Student: How does a nanobody grip a surface that mixes greasy side chains with charged ones? Our target is a ketosteroid isomerase-like protein from Actinomycetes.

Target sequence: MVTNRTDEFATALTALEGGGGLDTFLTVFADDVELHRPETQQELDGIDGARSFWRQYLGMFDEIRSDFSRVVDGPVGVLEWTSTGRLASGAPITYAGVSLLDFDDAGKVTRFATYFDTQAFGPTPAAS

Starting nanobody: EVQLVESGGGLVQPGGSLRLSCAASGRTFEIYVMGWFRQAPGQEREFVALIVWKNDRKDYSDSAKGRFTISRDNAKNTVYLQMNSLKPEDTGVYFCAALSRSRGVRLYWGQGTQVTVSS

The predicted pose of the binder on its target:
């Protein structure tokens, strides 16, 4: 069986998005995990931070599904993804980004940083 | 399409310094993030540093923090990596990466530039 930590994370996230339990998903993270949305300067720490981070994520959507176009394993895992779904308001959304994952020796995620097309969530431009 | 061209690699002794450059070019594109990854022979590609284009926020790997500095020239669509106090374990091919919109948003990679640190 070919298994890598970055693919395992992608699988766990897919399960979360498909209705899997948040507490089950959180088991992929180390107790001292750092979670970052650098473009909005959000930083959260620990399992409580991870719970808040992913609750915020799920709370933005009525439904969301991520497709991973590239998964690069290594000391830092790289996920290139496109996500499609509906915002909590009911509006459709498609957006894309990249996420970086650091792991400990047990394969738990110690750092999660996500970078994405924030304009997909922004207000309608006045000139459009 | 966005094209990324790295330069500035070379052979250097331990404790030395190098400055890498990566220029993004192409038709109509917008950069969200640029940065650097590296790959030693027989190893997986590893994160080194990223810079967020809209707010200049910088992130470094643990191995880079304190020794490497990422910076940019917005007018030239160019990112730099100043590498100081180089060690043999910094040896590898350094790849520029960019999260950028042209038709859609994707992660672009350069061809890489070799950095060798040996006595």
């Amino acid at each position: 069986m070919v298994t890598n930590r970055t693919d395992e994370f992608a699988t766990a996230l897919t399960a979360l998005e498909g209705g899997g339990g948040l507490d089950t998903f959180l088991t992929v993270f180390a107790d001292d995990v750092e979670l970052h949305r650098p473009e909005t300067q959000q930083e959260l720490d620990g399992i409580d931070g991870a719970r808040s981070f992913w609750r915020q994520y799920l709370g933005m959507f009525d439904e969301i599904r991520s497709d991973f176009s590239r998964v690069v394993d290594g000391p830092v895992g790289v996920l290139e993804w496109t996500s499609t779904g509906r915002l909590a308001s009911g509006a459709p959304i498609t957006y894309a980004g990249v996420s970086l994952l650091d792991f400990d020796d047990a394969g738990k995620v110690t750092r999660f940083a996500t970078y994405f097309d924030t304009q997909a969530f922004g207000p309608t431009p006045a000139a459009s | 399409e966005v094209q990324l061209v790295e330069s500035g690699g070379g052979l250097v002794q331990p404790g030395g310094s190098l400055r890498l450059s990566c220029a993004a070019s192409g038709r109509t594109f917008e950069i969200y993030v640029m940065g650097w990854f590296r790959q030693a022979p027989g190893q997986e590609r590893e994160f080194v540093a990223l810079i967020v284009w809209k707010n200049d926020r910088k992130d470094y790997s643990d191995s880079a923090k304190g020794r490497f500095t990422i910076s940019r020239d917005n007018a030239k669509n160019t990112v730099y990596l100043q590498m100081n106090s180089l060690k043999p374990e910094d040896t590898g091919v350094y790849f520029c990466a960019a999260l950028s919109r042209s038709r859609g948003v994707r992660l672009y990679w350069g061809q890489g530039t070799q950095v060798t640190v040996s006595s």

Tutor: It has to cover the greasy parts without leaving buried charges unpartnered. All structures and outcomes here are computed, so experiments might disagree. Numbering runs sequentially along each chain, not by an antibody scheme. The starting nanobody has no reliable placement on the target.

Student: What does Y32G/L50F/R57K/L99R do, across the three CDR loops?

Tutor: The predicted effect is negative. Neither this variant nor the start docks convincingly, so no contacts explain the difference. The start remains the current lead.

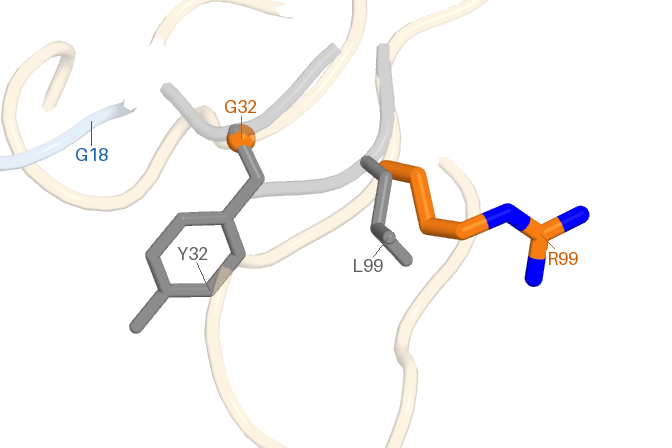
L99R and Y32G near target G18, old binder overlaid on the new pose, with old side chains gray, new ones orange and target residues blue. Dashes in these pictures mark polar contacts in a single prediction; a bond that most other predictions lack is treated as absent in the text.

Student: And Y32F/K58A/V105S/L107F?

Tutor: It is far more likely to bind, by the model, and becomes the current lead. A defined pose appears. In CDR1, F32 rests against target G97, F116 and D117. In CDR3, F107 lies on target V71, E80 and V98, and its backbone hydrogen-bonds to E80. Binder A58 and S105 only graze the surface. The rings plausibly suit these partly nonpolar strands, but the four mutations share the credit.

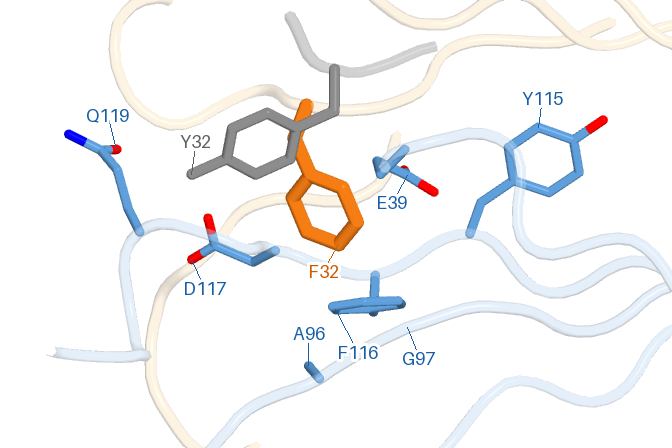
Y32F with target G97, Y115, F116 and D117.

Student: What about V52I/D59Y in CDR2?

Tutor: The predicted effect is strongly negative, and the pose becomes uncertain. In the lead, V52 touches target Y115, while D59 lies against target L100, hydrogen-bonds to Y115 and forms a salt bridge with R111. Tyrosine cannot supply that charge, though the larger isoleucine may also contribute.

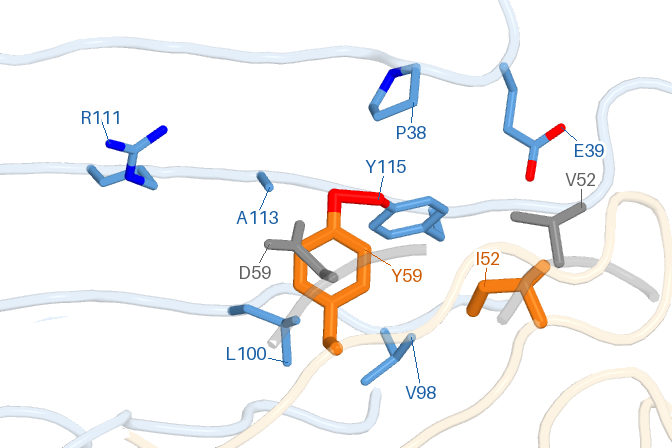
D59Y and V52I with target L100, R111 and Y115.

Student: L50Y alone, also in CDR2?

Tutor: Binding becomes much less likely, by the model. L50 nestles against target L100 and Y115, whereas the tyrosine variant has no dependable pose. A bulky ring with a hydroxyl probably fits that greasy spot poorly.

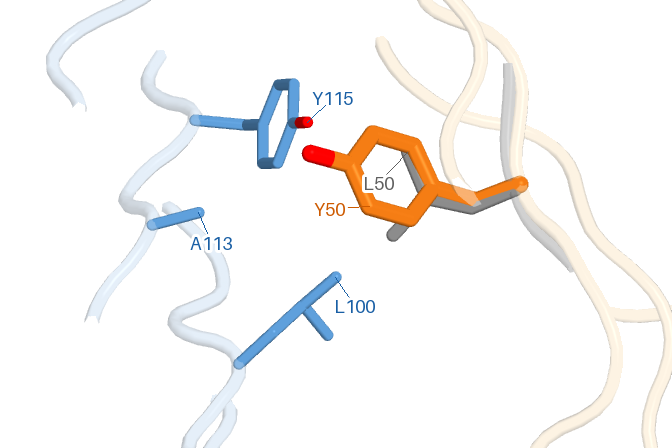
L50Y overlaid on the earlier pose, with target L100, A113 and Y115.

Student: How does R101K in CDR3 fare?

Tutor: Its predicted effect is positive, making it the current lead. R101 has a salt bridge to target D117 and a hydrogen bond to Q119, and lysine merely brushes both. Elsewhere, binder F32 trades target G97 for Y115, binder N55 gains a hydrogen bond to target E39, and binder F37 leaves target V78. The benefit may lie in that resettling, since the local contacts don't explain it.

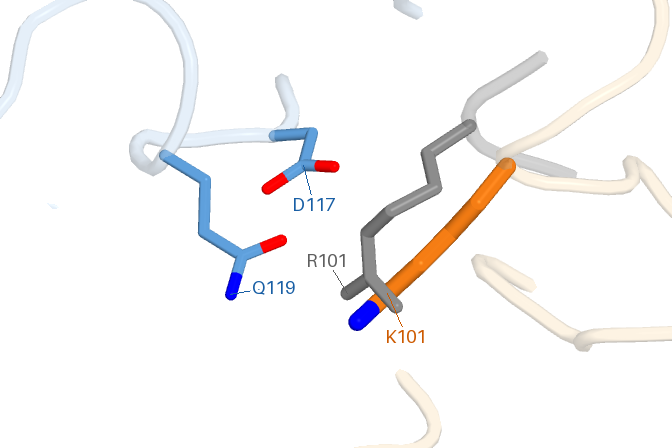
R101K with target D117 and Q119.

Student: Suppose we apply K101R/R103P.

Tutor: The predicted effect is about neutral, so the lead stands. Arginine at 101 recovers its bonds to target D117 and Q119. In CDR3, P103 meets target T94, where R103 has no lasting partner. More contacts need not mean a better design.

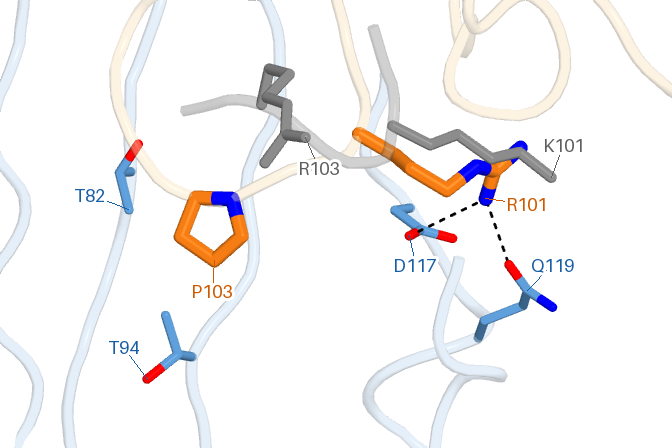
K101R and R103P with target T94, D117 and Q119.

Student: What of L50V/F107Y?

Tutor: This variant is far less likely to bind, by the model, and cannot be placed reliably. Valine shortens the side chain facing target L100 and Y115, while tyrosine adds a hydroxyl near target V71 and V98. Either could be responsible.

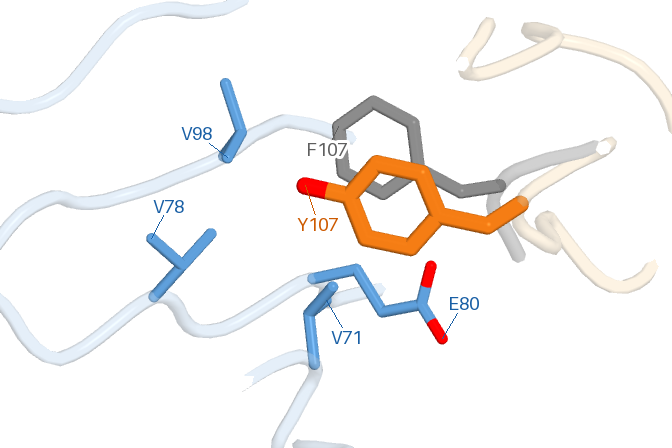
F107Y overlaid on the earlier pose, with target V71, E80 and V98.

Student: And L50V/R57M/L99I/G104Y?

Tutor: A large negative effect is predicted, with no settled pose. Besides shortening L50, it removes the hydrogen bond from CDR2's R57 to the backbone of target P38. In CDR3, it reshapes L99 against target V98 and puts a ring where G104 skims target T82. The causes cannot be separated.

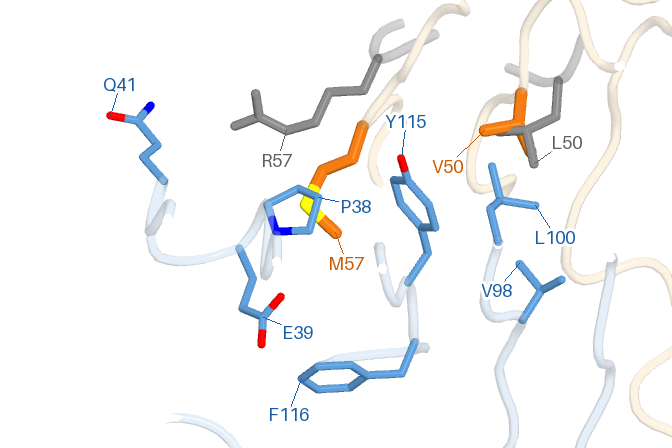
R57M and L50V with target P38, L100 and Y115.

Student: What happens with V52K/K54Y/N55E/F107K?

Tutor: By the model, it is much less likely to bind, and the docking is unresolved. Lysines replace nonpolar residues facing target Y115, V71 and V98, and glutamate replaces N55, the partner of acidic target E39. Any of those charges could be costly. Binder K54 has only a faint contact with target T118 to lose.

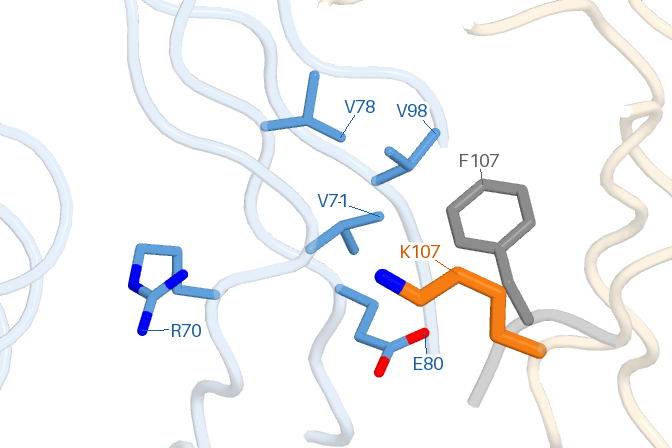
F107K overlaid on the earlier pose, with target V71, E80 and V98.

Student: R103P by itself?

Tutor: The prediction is essentially unchanged, and the lead stays. Proline again reaches target T94, which arginine does not steadily touch, but that alone brings no evident benefit.

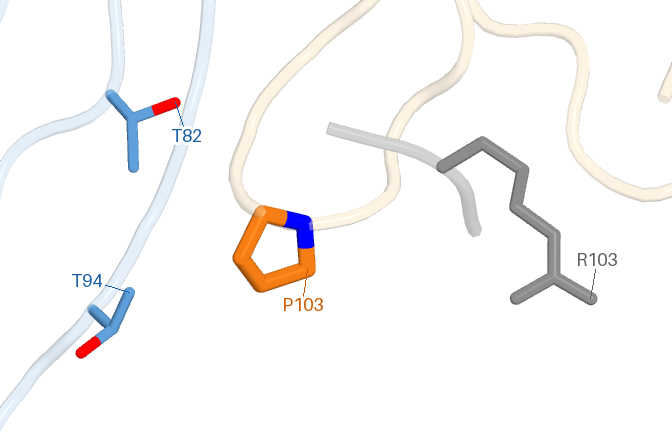
R103P with target T82 and T94, old binder overlaid on the new pose.

Student: How about N55D in CDR2?

Tutor: The predicted effect is negative. Asparagine's amide can donate a hydrogen bond to target E39. Aspartate cannot, and loses steady contact, probably repelled by the like charge. New contacts from binder V33, F37 and L99 to the target's strands do not compensate.

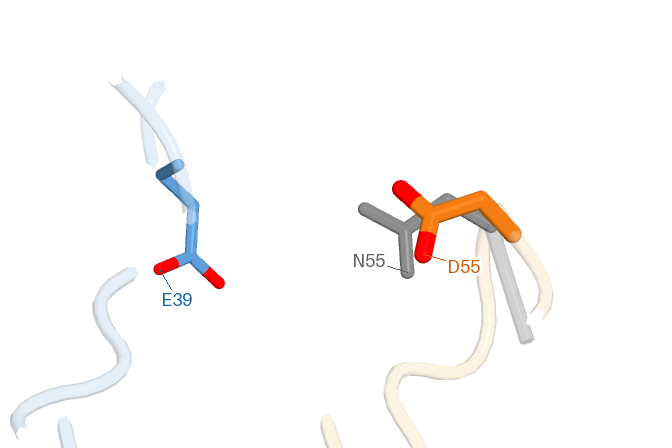
N55D with target E39.

Student: And V52T/R103P?

Tutor: This pair is more likely to bind, by the model, and becomes the current lead. T52 keeps valine's contact with target Y115, and P103 meets target T94. Binder V33 now reaches target V98, binder R57 reaches target Q41, and the backbone of binder G104 hydrogen-bonds to target T82. Since R103P alone is neutral, threonine appears to matter, by itself or together with proline, though its own contact doesn't show why.

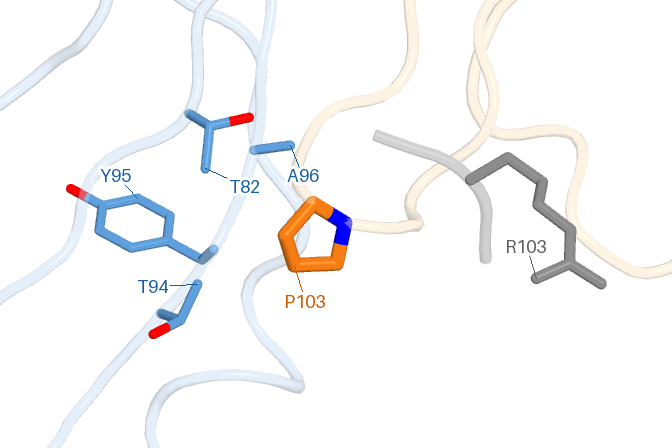
R103P with target T82, T94, Y95 and A96, old binder overlaid on the new pose.

Student: What does F32W/V33L/K54Y/F107A do?

Tutor: Its predicted effect is sharply negative, although a pose survives. W32 keeps phenylalanine's contacts and adds target G97, and position 54 still only grazes target Q119. But L33 loosens against target V98, and A107 gives up target V71, V98 and the hydrogen bond to E80. Binder R57 and R106 also let go of target Q41 and S69, respectively. Removing the ring at 107 is a plausible cause, though it is not isolated.

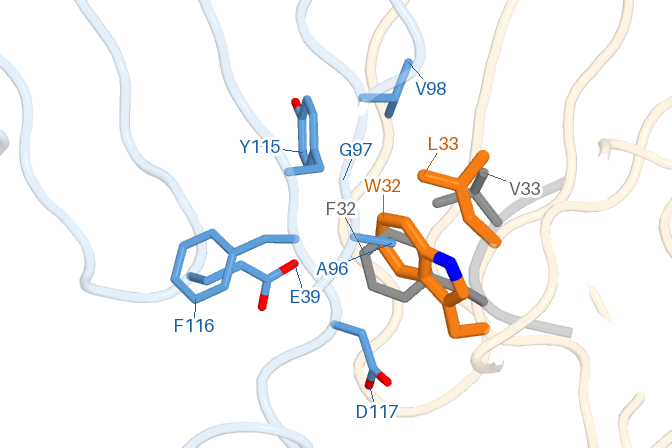
F32W and V33L with target G97, V98, Y115, F116 and D117.

Student: What about D59R?

Tutor: Binding is far less likely, by the model, and no trustworthy pose remains. Aspartate pairs with target R111 and accepts a hydrogen bond from Y115. Arginine would set one positive charge against another, which suggests the acid matters.

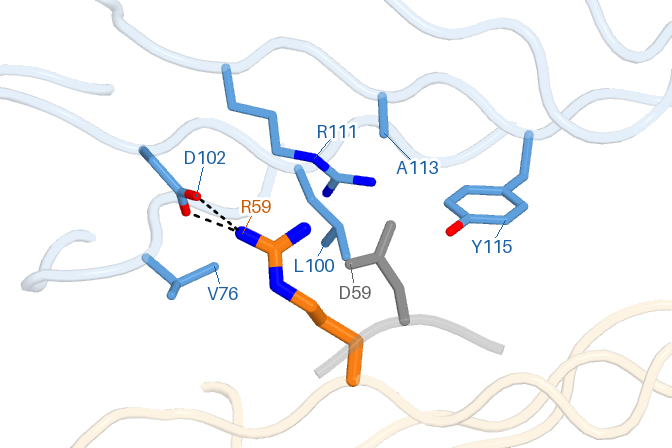
D59R with target L100, R111 and Y115.

Student: And R106F in CDR3?

Tutor: The predicted effect is negative. R106 hydrogen-bonds to target S69 and forms a salt bridge with E80. Phenylalanine can do neither and hardly reaches E80, so this polar spot seems to prefer a charged hydrogen-bond donor.

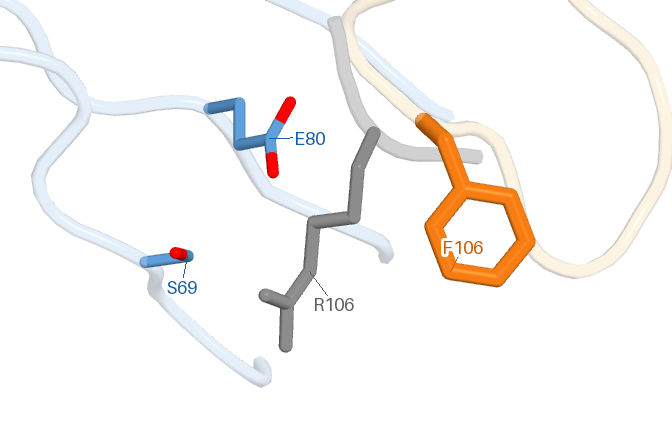
R106F with target S69 and E80.

Student: L50V on its own?

Tutor: The model makes it much less likely to bind. Valine scarcely reaches target L100 and Y115, which leucine covers. Binder R106 also loses its hold on target S69 and some contact with E80, while binder L99 gains target G97. With tyrosine unfavorable too, position 50 seems to need leucine's particular size and shape.

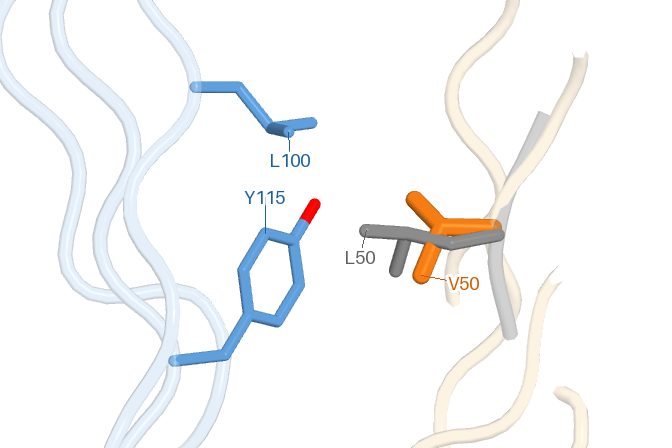
L50V with target L100 and Y115.

Student: How does P103R/F107N fare?

Tutor: A strongly negative effect is predicted, and the placement becomes unreliable. It removes the proline beside target T94 and swaps the ring over target V71 and V98 for a small polar amide. Earlier leads dock well with R103, so I suspect F107N more.

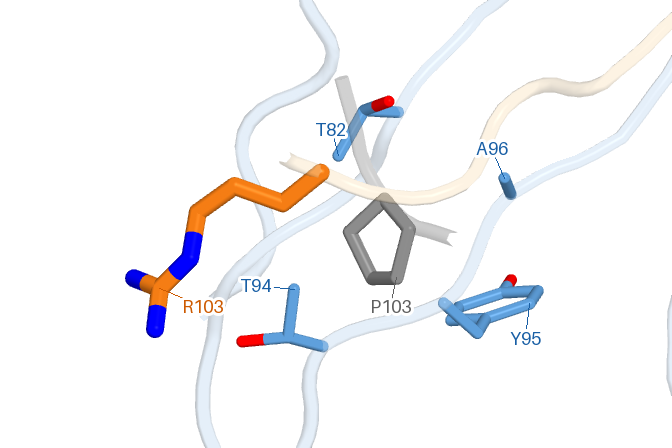
P103R overlaid on the earlier pose, with target T82, T94, Y95 and A96.

Student: And D59E?

Tutor: The predicted effect is roughly nil, and the lead is retained. Glutamate preserves the salt bridge to target R111, the hydrogen bond to Y115 and the contact with L100. Its neighbors shift: binder R57 gains target Y115, binder L50 loses both its contacts, and binder F32 leaves target D117. Charge seems to matter more than length at 59, and the contacts don't explain why L50's loss is tolerated here.

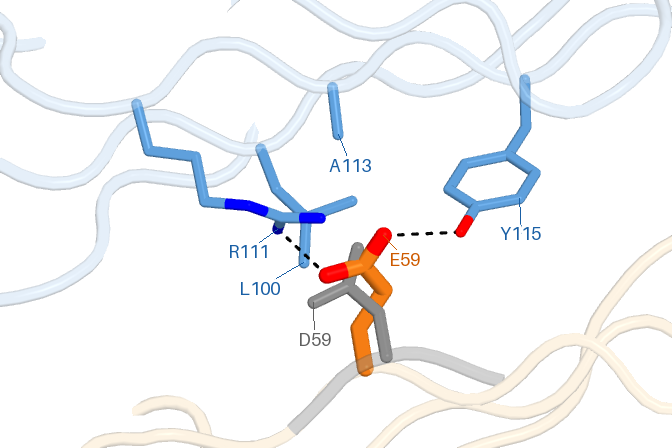
D59E with target L100, R111, A113 and Y115.

Student: Which design is best overall?

Tutor: The one carrying Y32F/V52T/K58A/R101K/R103P/V105S/L107F. It has a confidently modelled interface and is far more likely to bind than the start, by the model.

Final sequence: EVQLVESGGGLVQPGGSLRLSCAASGRTFEIFVMGWFRQAPGQEREFVALITWKNDRADYSDSAKGRFTISRDNAKNTVYLQMNSLKPEDTGVYFCAALSKSPGSRFYWGQGTQVTVSS

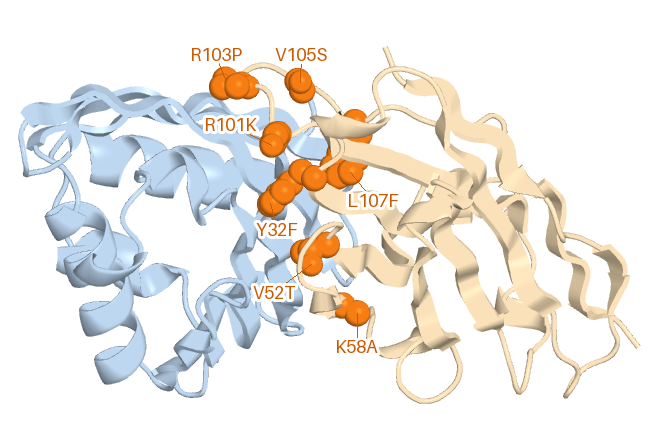
The final complex, with the target pale blue, the binder pale orange and side chains that differ from the start as orange spheres.

Student: So what does this target want from a binder?

Tutor: The predictions favor nonpolar cover for its strands, with matched polar partners alongside. Binder L50 suits target L100 and Y115. F32 sits by target Y115 and F116, and F107 over target V71 and V98, although neither ring is varied alone. The binder's framework residues F37, F47 and W109 extend the cover across target V71, V72, V76 and V78.

Among polar positions, the model favors an acid at binder 59 for target R111 and Y115, arginine at 106 for target S69 and E80, and a neutral donor at 55 for target E39. It also prefers lysine at 101, and threonine at 52 alongside proline at 103, for less clear reasons. The predictions argue against shrinking or enlarging L50, placing like charges opposite target E39 or R111, stripping the charge from R106 and, more tentatively, replacing F107 with something small or polar.